A phenylalanine sits in a loop of our target, a few residues along from a pair of leucines, and makes a natural landmark for the site. The target is a polyhydroxyalkanoic acid system protein from Burkholderiales, possibly a single domain of it, and its partner is a helical minibinder of 64 residues. All the structures and binding effects here are calculated, and only experiments could confirm them.

Here is the target: MADIRIARAHGLPVSRAKAAAQAAAEDLAREYALTSHWKGNTLHFQRGGVRGWIEVSPSQIALEIHLGFLLKAFKNSIEQSIGRRLEEVLAQNK

And here is the starting binder: DPEEDLDDLEVTLRVLKALRRNHRRDPGIGRSIRKEARALKRFASKVPSERARYLKREFEKLLR

Folding the sequences together gives this model.
């Protein structure tokens, strides 16, 4: 079971939601040293003890993150930060 | 695998930095970050490589 699961409705065409997710992923890859790749409408990311995915569907963006041992104690803080960031990204792209 | 361990440390370092920025007004999170940084500094000190020395210094910065 994922350590963090978030889903948020978006009001965007899927192509625009994917572009927003790609831009956010590039920022995250630089900030967190993660690698990522798209498989269809799902962006997969991993490095070290962190892995997960962001799925862009017609109605929502959903994500799941698995945290390694070193980050388990920070799960709630990480989830809070990611939730705020996702809401900001969606607001900026409406 | 030593490279996988160092990848773990680097991602953890970057997450801890972001959490410190995003939760500046939460002393509990700050204390938890410093506790983790102390442990990871000790771990990095045991690995004889330039990458490990770099990570050790970065964890030391979190202790301030």
């Amino acid at each position: 079971m994922a350590d963090i699961r978030i889903a948020r409705a978006h009001g965007l065409p899927v192509s625009r939601a994917k572009a927003a997710a790609q831009a956010a992923a590039e920022d995250l890859a630089r900030e967190y040293a993660l690698t990522s790749h798209w498989k269809g409408n799902t962006l997969h990311f991993q490095r070290g003890g962190v892995r997960g995915w962001i799925e862009v569907s017609p109605s929502q963006i959903a994500l799941e993150i698995h945290l390694g041992f070193l980050l388990k104690a920070f799960k709630n803080s990480i989830e809070q930060s990611i939730g705020r960031r996702l809401e900001e990204v969606l607001a900026q792209n409406k | 695998d030593p490279e996988e361990d160092l990848d773990d440390l680097e991602v953890t370092l970057r997450v801890l930095k972001a959490l410190r920025r995003n939760h500046r007004r939460d002393p509990g999170i700050g204390r938890s970050i410093r506790k983790e940084a102390r442990a990871l500094k000790r771990f990095a000190s045991k690995v004889p490589s330039e990458r490990a020395r770099y990570l050790k210094r970065e964890f030391e910065k979190l202790l301030r």

Our landmark is the target's F74. The binder's first helix runs from the target's R47, past Y32, L70 and L71, to F74 and I78, while its second helix meets L70 and F74. Every swap is made in the binder, and each variant is compared with the template, the best design so far.

We begin with R14E/V15A, and the predicted effect is strongly negative. The binder's arginine hydrogen-bonds to the backbone of the target's R30 and E31 and rests against Y32 and A33; glutamate keeps only Y32. Alanine, meanwhile, no longer reaches the target's I78. Lost hydrogen bonds and thinner hydrophobic packing could both contribute.

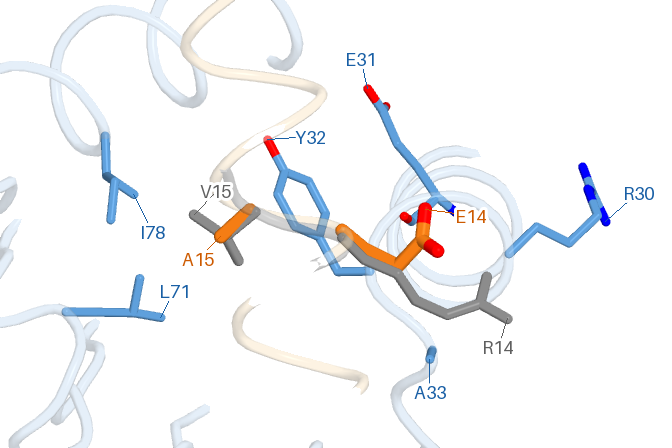
R14E/V15A near the target's R30, E31, Y32 and I78, with old side chains gray, new ones orange and target residues blue. These views use one predicted model apiece and draw its polar contacts as dashes; only those that persist from model to model count as bonds in the text.

D7S/A18L is heavily disfavored by the calculation. In the template, the binder's D7 forms a salt bridge with the target's R47, and A18 lies against the target's Y32. The variant cannot be placed reliably, so a lost charge pair and crowding by leucine are only possible explanations.

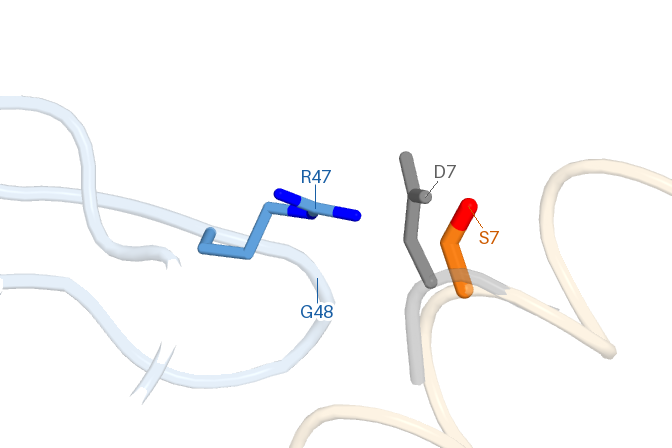
D7S with the target's R47 and G48.

Next is A18S/S32M, which comes out ahead in the prediction. Serine stays against the target's Y32 and adds a hydrogen bond to it. Methionine keeps the contact with the target's F74 and extends to A73. A small hydroxyl suits a tyrosine neighbor and a flexible nonpolar chain suits the loop, so either may help. Both enter the template.

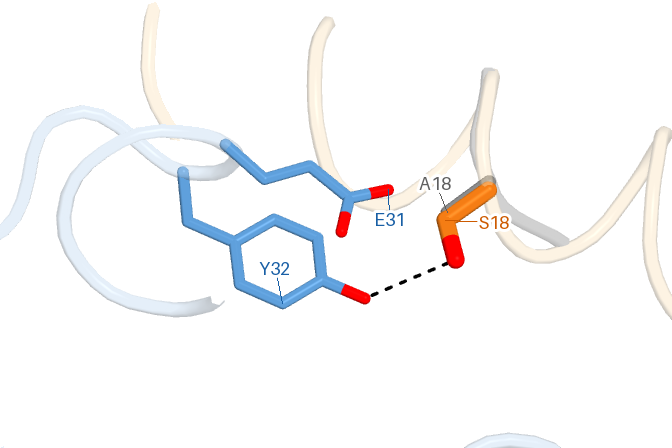
A18S beside the target's E31 and Y32.

N22E/E36R is expected to enhance affinity. The binder's asparagine only grazes the target's S81 and R84, whereas glutamate hydrogen-bonds to S81 and pairs with R85. At binder position 36, arginine keeps the contact with the target's F74 and also reaches L70, hydrogen-bonding to its backbone. These gains seem to outweigh a lost hydrogen bond from the binder's H23 to the target's S77 backbone, and we carry both swaps forward.

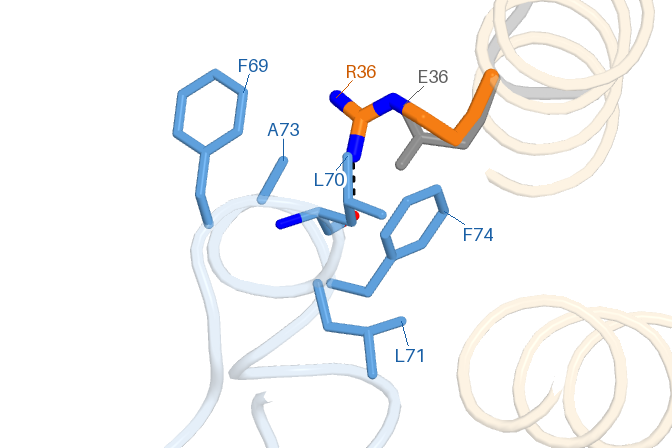
E36R by the target loop containing L70 and F74.

With D8G/L19N, the design falls far behind in the prediction, and its position on the target is uncertain. The binder's D8 had touched the target's G48 and L70 and hydrogen-bonded to the G49 backbone, while L19 sat among the target's F74, S77 and I78. Glycine tends to loosen a helix, and asparagine is a poor match for greasy neighbors; either could be responsible.

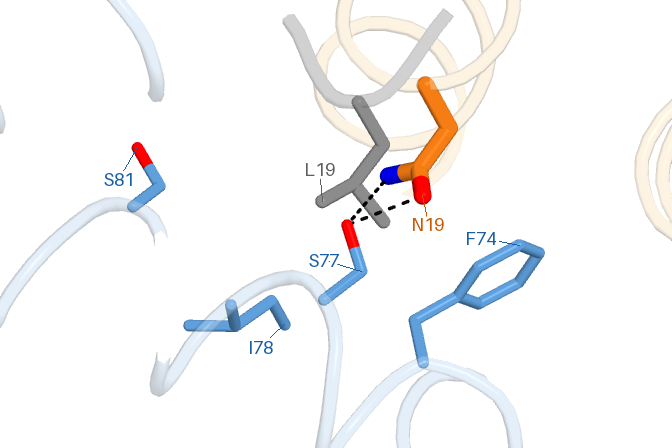
L19N among the target's F74, S77, I78 and S81.

The calculation strongly disfavors D8Q/V11Q. At binder position 8, glutamine loses the bond to the target's G49 and just brushes L70. At position 11, valine had nestled against the target's L34, R47 and V50; glutamine keeps V50 and bonds to the backbone of Y32 and R47. The binder's E22 also loses its salt bridge. New hydrogen bonds evidently do not guarantee a gain, perhaps because they come here at the cost of nonpolar packing.

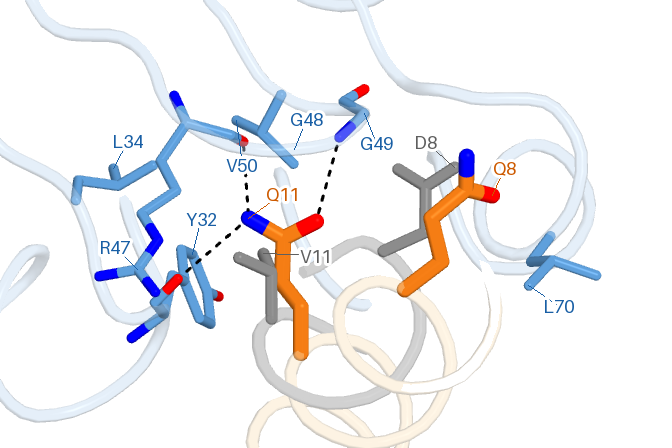
D8Q/V11Q with the target's Y32, R47, G49, V50 and L70.

D8H/R36Y leaves predicted affinity about the same. Histidine lies against the target's G48 and G49 without aspartate's hydrogen bond, and tyrosine trades arginine's hold on the target's L70 for contact with A73, keeping F74. Ring packing may make up for the lost bonds, or the swaps may offset each other. The template stays.

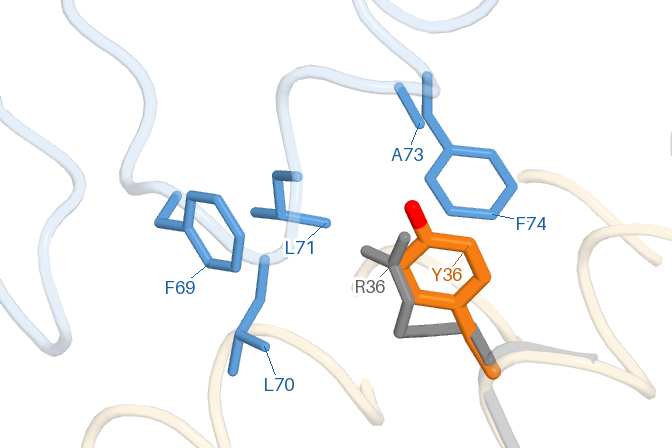
R36Y near the target's L70, A73 and F74.

For D7W/L19Y, the predicted effect is large and negative. Tryptophan cannot supply the binder's salt bridge to the target's R47, and tyrosine puts a bigger, hydroxyl-tipped group where leucine met the target's F74 and I78. No dependable arrangement emerges, so those explanations remain guesses.

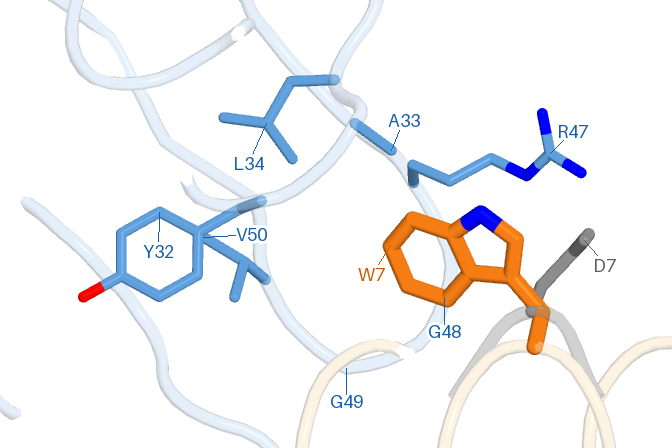
D7W with the target's R47, G48, V50 and their neighbors.

D7Q/T12M is expected to reduce affinity sharply, again with no trustworthy model of the complex. Glutamine removes the charge facing the target's R47, and methionine replaces a compact threonine that fitted against the target's L70 and L71. We cannot separate the two effects.

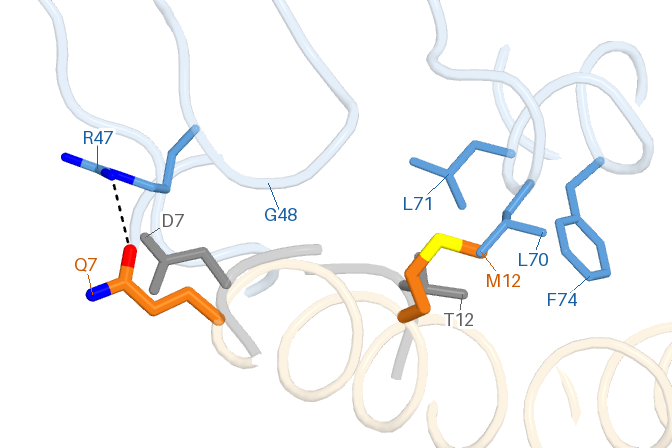
D7Q/T12M near the target's R47, L70, L71 and F74.

D7S/E22R comes out far behind in the prediction. Serine gives up the target's R47 and only skims G48. Arginine at binder position 22 finds a salt bridge to the target's E31, but abandons S81 and R85. Every variant lacking the binder's D7 has now fared badly, which suggests that its charge matters, although a second swap has always come along.

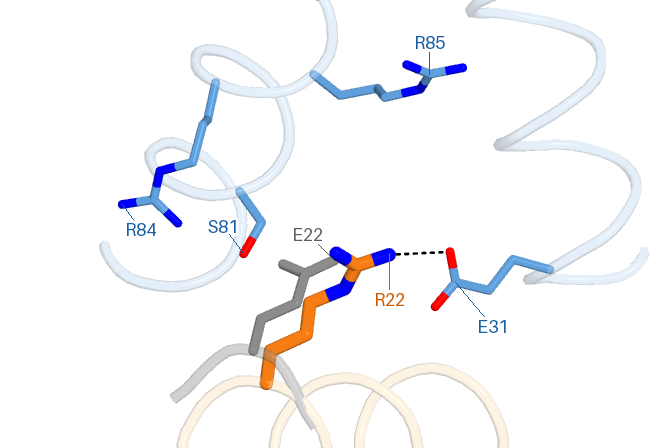
E22R with the target's E31, S81, R84 and R85.

Now consider E10D/I29L, whose predicted effect is positive. The shorter aspartate preserves the salt bridge with the target's R47 and also nestles against that side chain. Leucine settles onto the target's F74 and S77, where isoleucine had scarcely reached S77. The binder's V11 loses the target's L34, and its I33 loses F74, but the closer fit at the swapped positions may more than compensate. Both join the template.

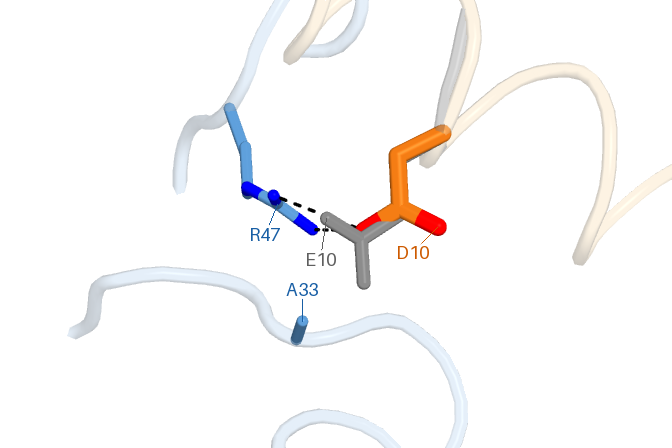
E10D beside the target's A33 and R47.

L16H/L40I is strongly disfavored by the calculation. Histidine still touches the target's F74, isoleucine still touches L70, and the contacts explain little, although the binder's D8 slips off L70. A polar ring or a differently branched chain may fit these hydrophobic spots less well than leucine.

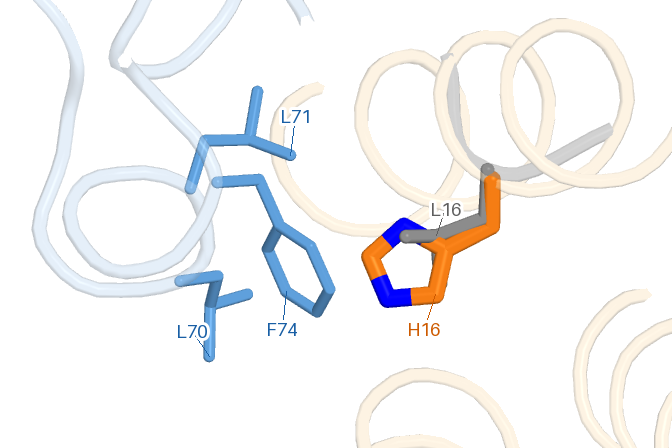
L16H with the target's L70, L71 and F74.

R42A/K56A makes essentially no difference to the prediction. Neither binder position touches the target consistently, before or after, which probably explains the tolerance. The binder's D8 again loses the target's L70, so that loss alone seems unlikely to explain the previous result. We keep the template.

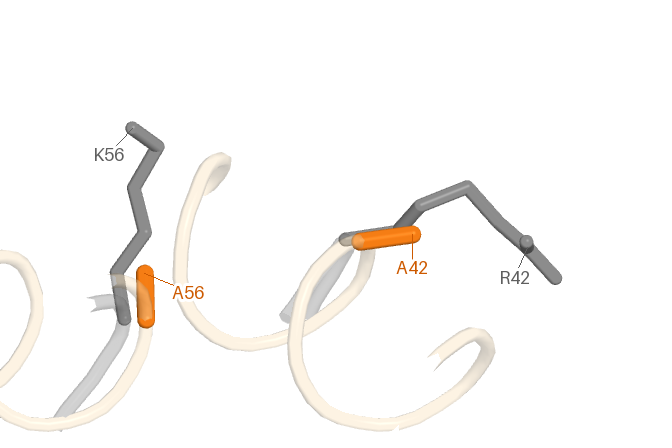
R42A/K56A, with no target residue close enough to show.

R21K/L29F is expected to reduce affinity. Lysine keeps the positive charge but not arginine's salt bridge to the target's E31, while phenylalanine touches the target's F74 and S77 as leucine did. Nearby, the binder's S18, E22 and H23 lose polar links to the target's E31, R85 and S81, respectively. The cost may lie in disturbing that network.

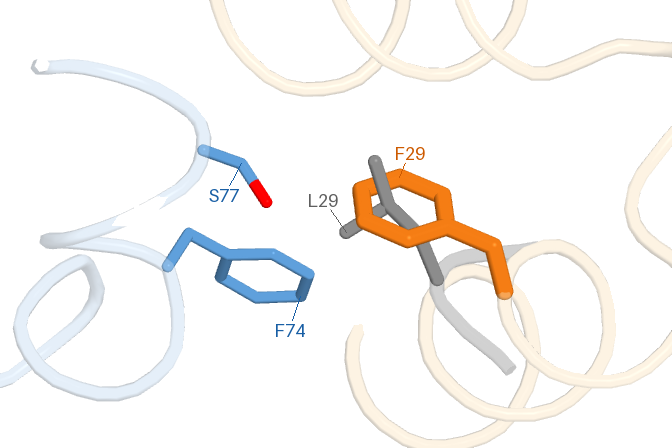
L29F against the target's F74 and S77.

The predicted effect of R14P/M32R is negative. Proline still touches the target's Y32, but loses the hydrogen bond to the E31 backbone and may strain the binder's helix. At binder position 32, arginine keeps the target's F74 but lets go of A73. The binder's D7 and D8 also lose packing, so the damage may extend along the helix.

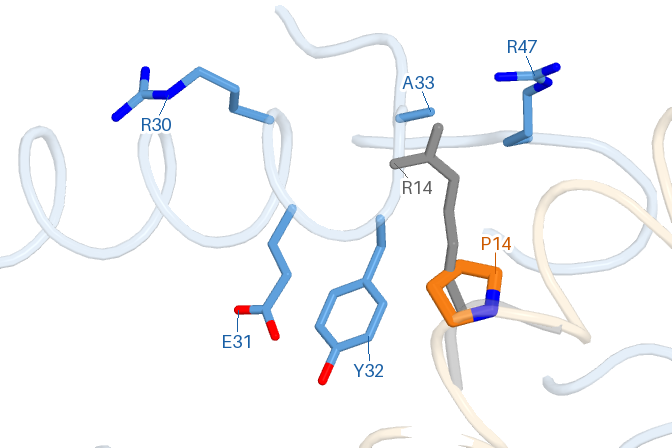
R14P near the target's E31, Y32 and R47.

T12M/L29Q lands far behind in the prediction, and the binder shifts on the target. Methionine leaves the target's L70 and reaches across L71 to F74 and I78; glutamine leaves F74 and S77 to hydrogen-bond with Q80. The binder's V15 and L16 lose their respective contacts with the target's L71 and F74. Both variants carrying T12M do poorly, hinting that a long side chain is hard to accommodate there.

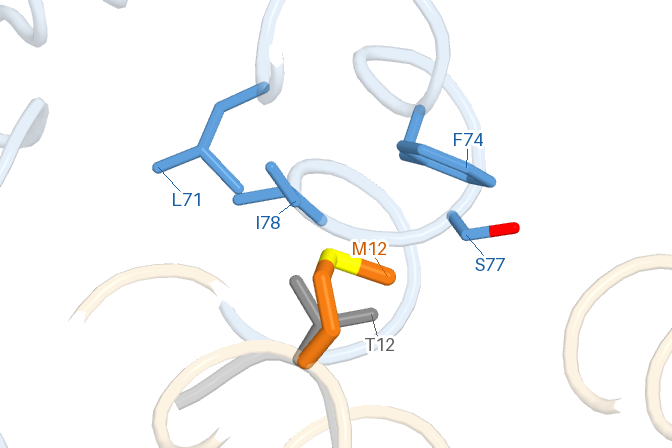
T12M with the target's L71, F74, S77 and I78, the old binder overlaid on the new pose.

T12I/R14V is expected to cut affinity substantially. Isoleucine meets the target's L70 and L71 just as threonine did, while valine keeps Y32 but loses the bond to the E31 backbone. The binder's D8 also loses its bond to the target's G49. Each replacement of the binder's R14 has removed backbone hydrogen bonding and accompanied a decline, though none was tested alone.

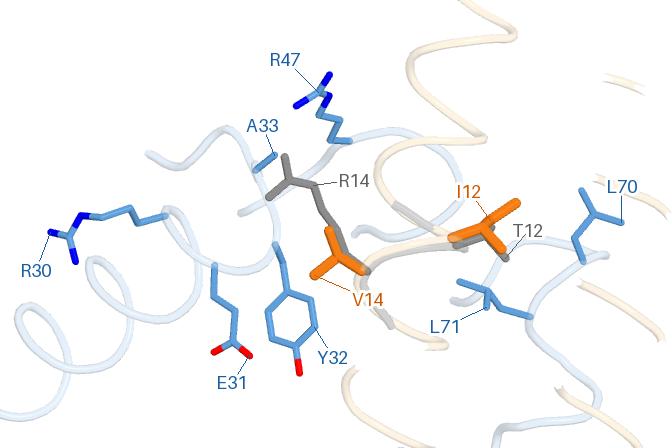
T12I/R14V with the target's E31, Y32, L70 and L71.

For V15I/R36Q, the predicted effect is roughly neutral. Isoleucine keeps valine's contacts with the target's Y32, L71 and I78. Glutamine retains the target's F74 and the hydrogen bond to the L70 backbone, though with less packing against L70. Preserving the main interactions plausibly preserves the result, and the template is unchanged.

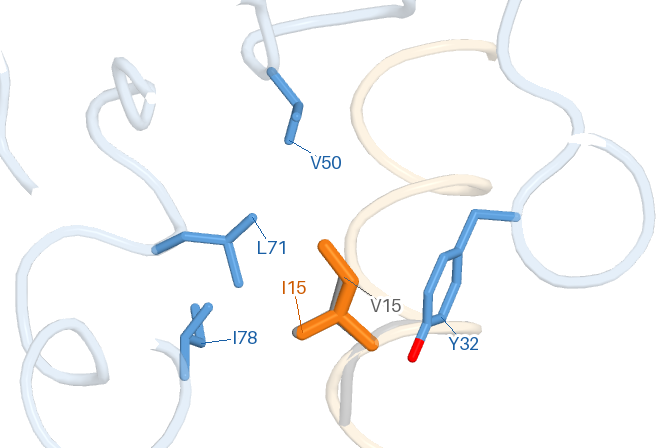
V15I among the target's Y32, V50, L71 and I78.

The best design overall therefore carries E10D/A18S/N22E/I29L/S32M/E36R. It comes out far ahead of the starting binder in the prediction, with a confidently modelled interface.

Its sequence is: DPEEDLDDLDVTLRVLKSLRREHRRDPGLGRMIRKRARALKRFASKVPSERARYLKREFEKLLR

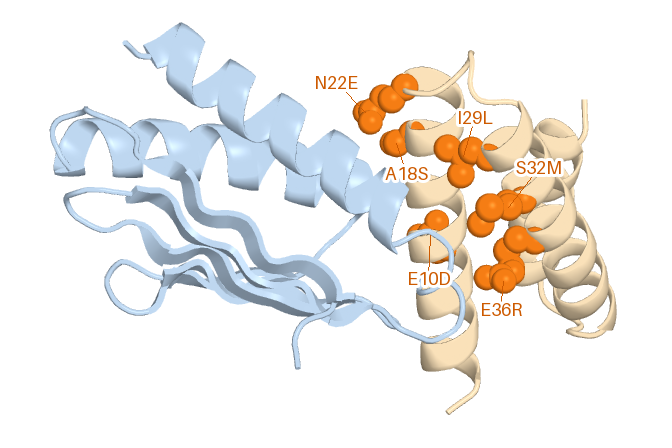
The final complex, with the target pale blue, the binder pale orange and side chains that differ from the start as orange spheres.

So what does this target want? Remembering that the swaps came in pairs, the predictions favor a hydrophobic center: the binder's V11 against the target's V50, a compact T12 against L70 and L71, valine or isoleucine at position 15 reaching I78, and leucine at position 40 on L70. Around the target's F74, they favor leucines at binder positions 16, 19 and 29 and methionine at 32. Binder position 36 appears more forgiving, with arginine, glutamine and tyrosine all appearing in comparable designs.

At the edges, the predictions favor matched polar groups: aspartates at binder positions 7 and 10 for the target's R47, and glutamate at 22 for S81 and R85. The binder's R14, S18 and R21 supply hydrogen bonds and a salt bridge around the target's E31 and Y32, while its D8, or perhaps a histidine, sits by G48 and G49. What the calculations disfavor is removing the binder's D7 or R14, enlarging T12, putting glycine or proline in the first helix, and bringing polar side chains into the hydrophobic center, even when they find new hydrogen bonds.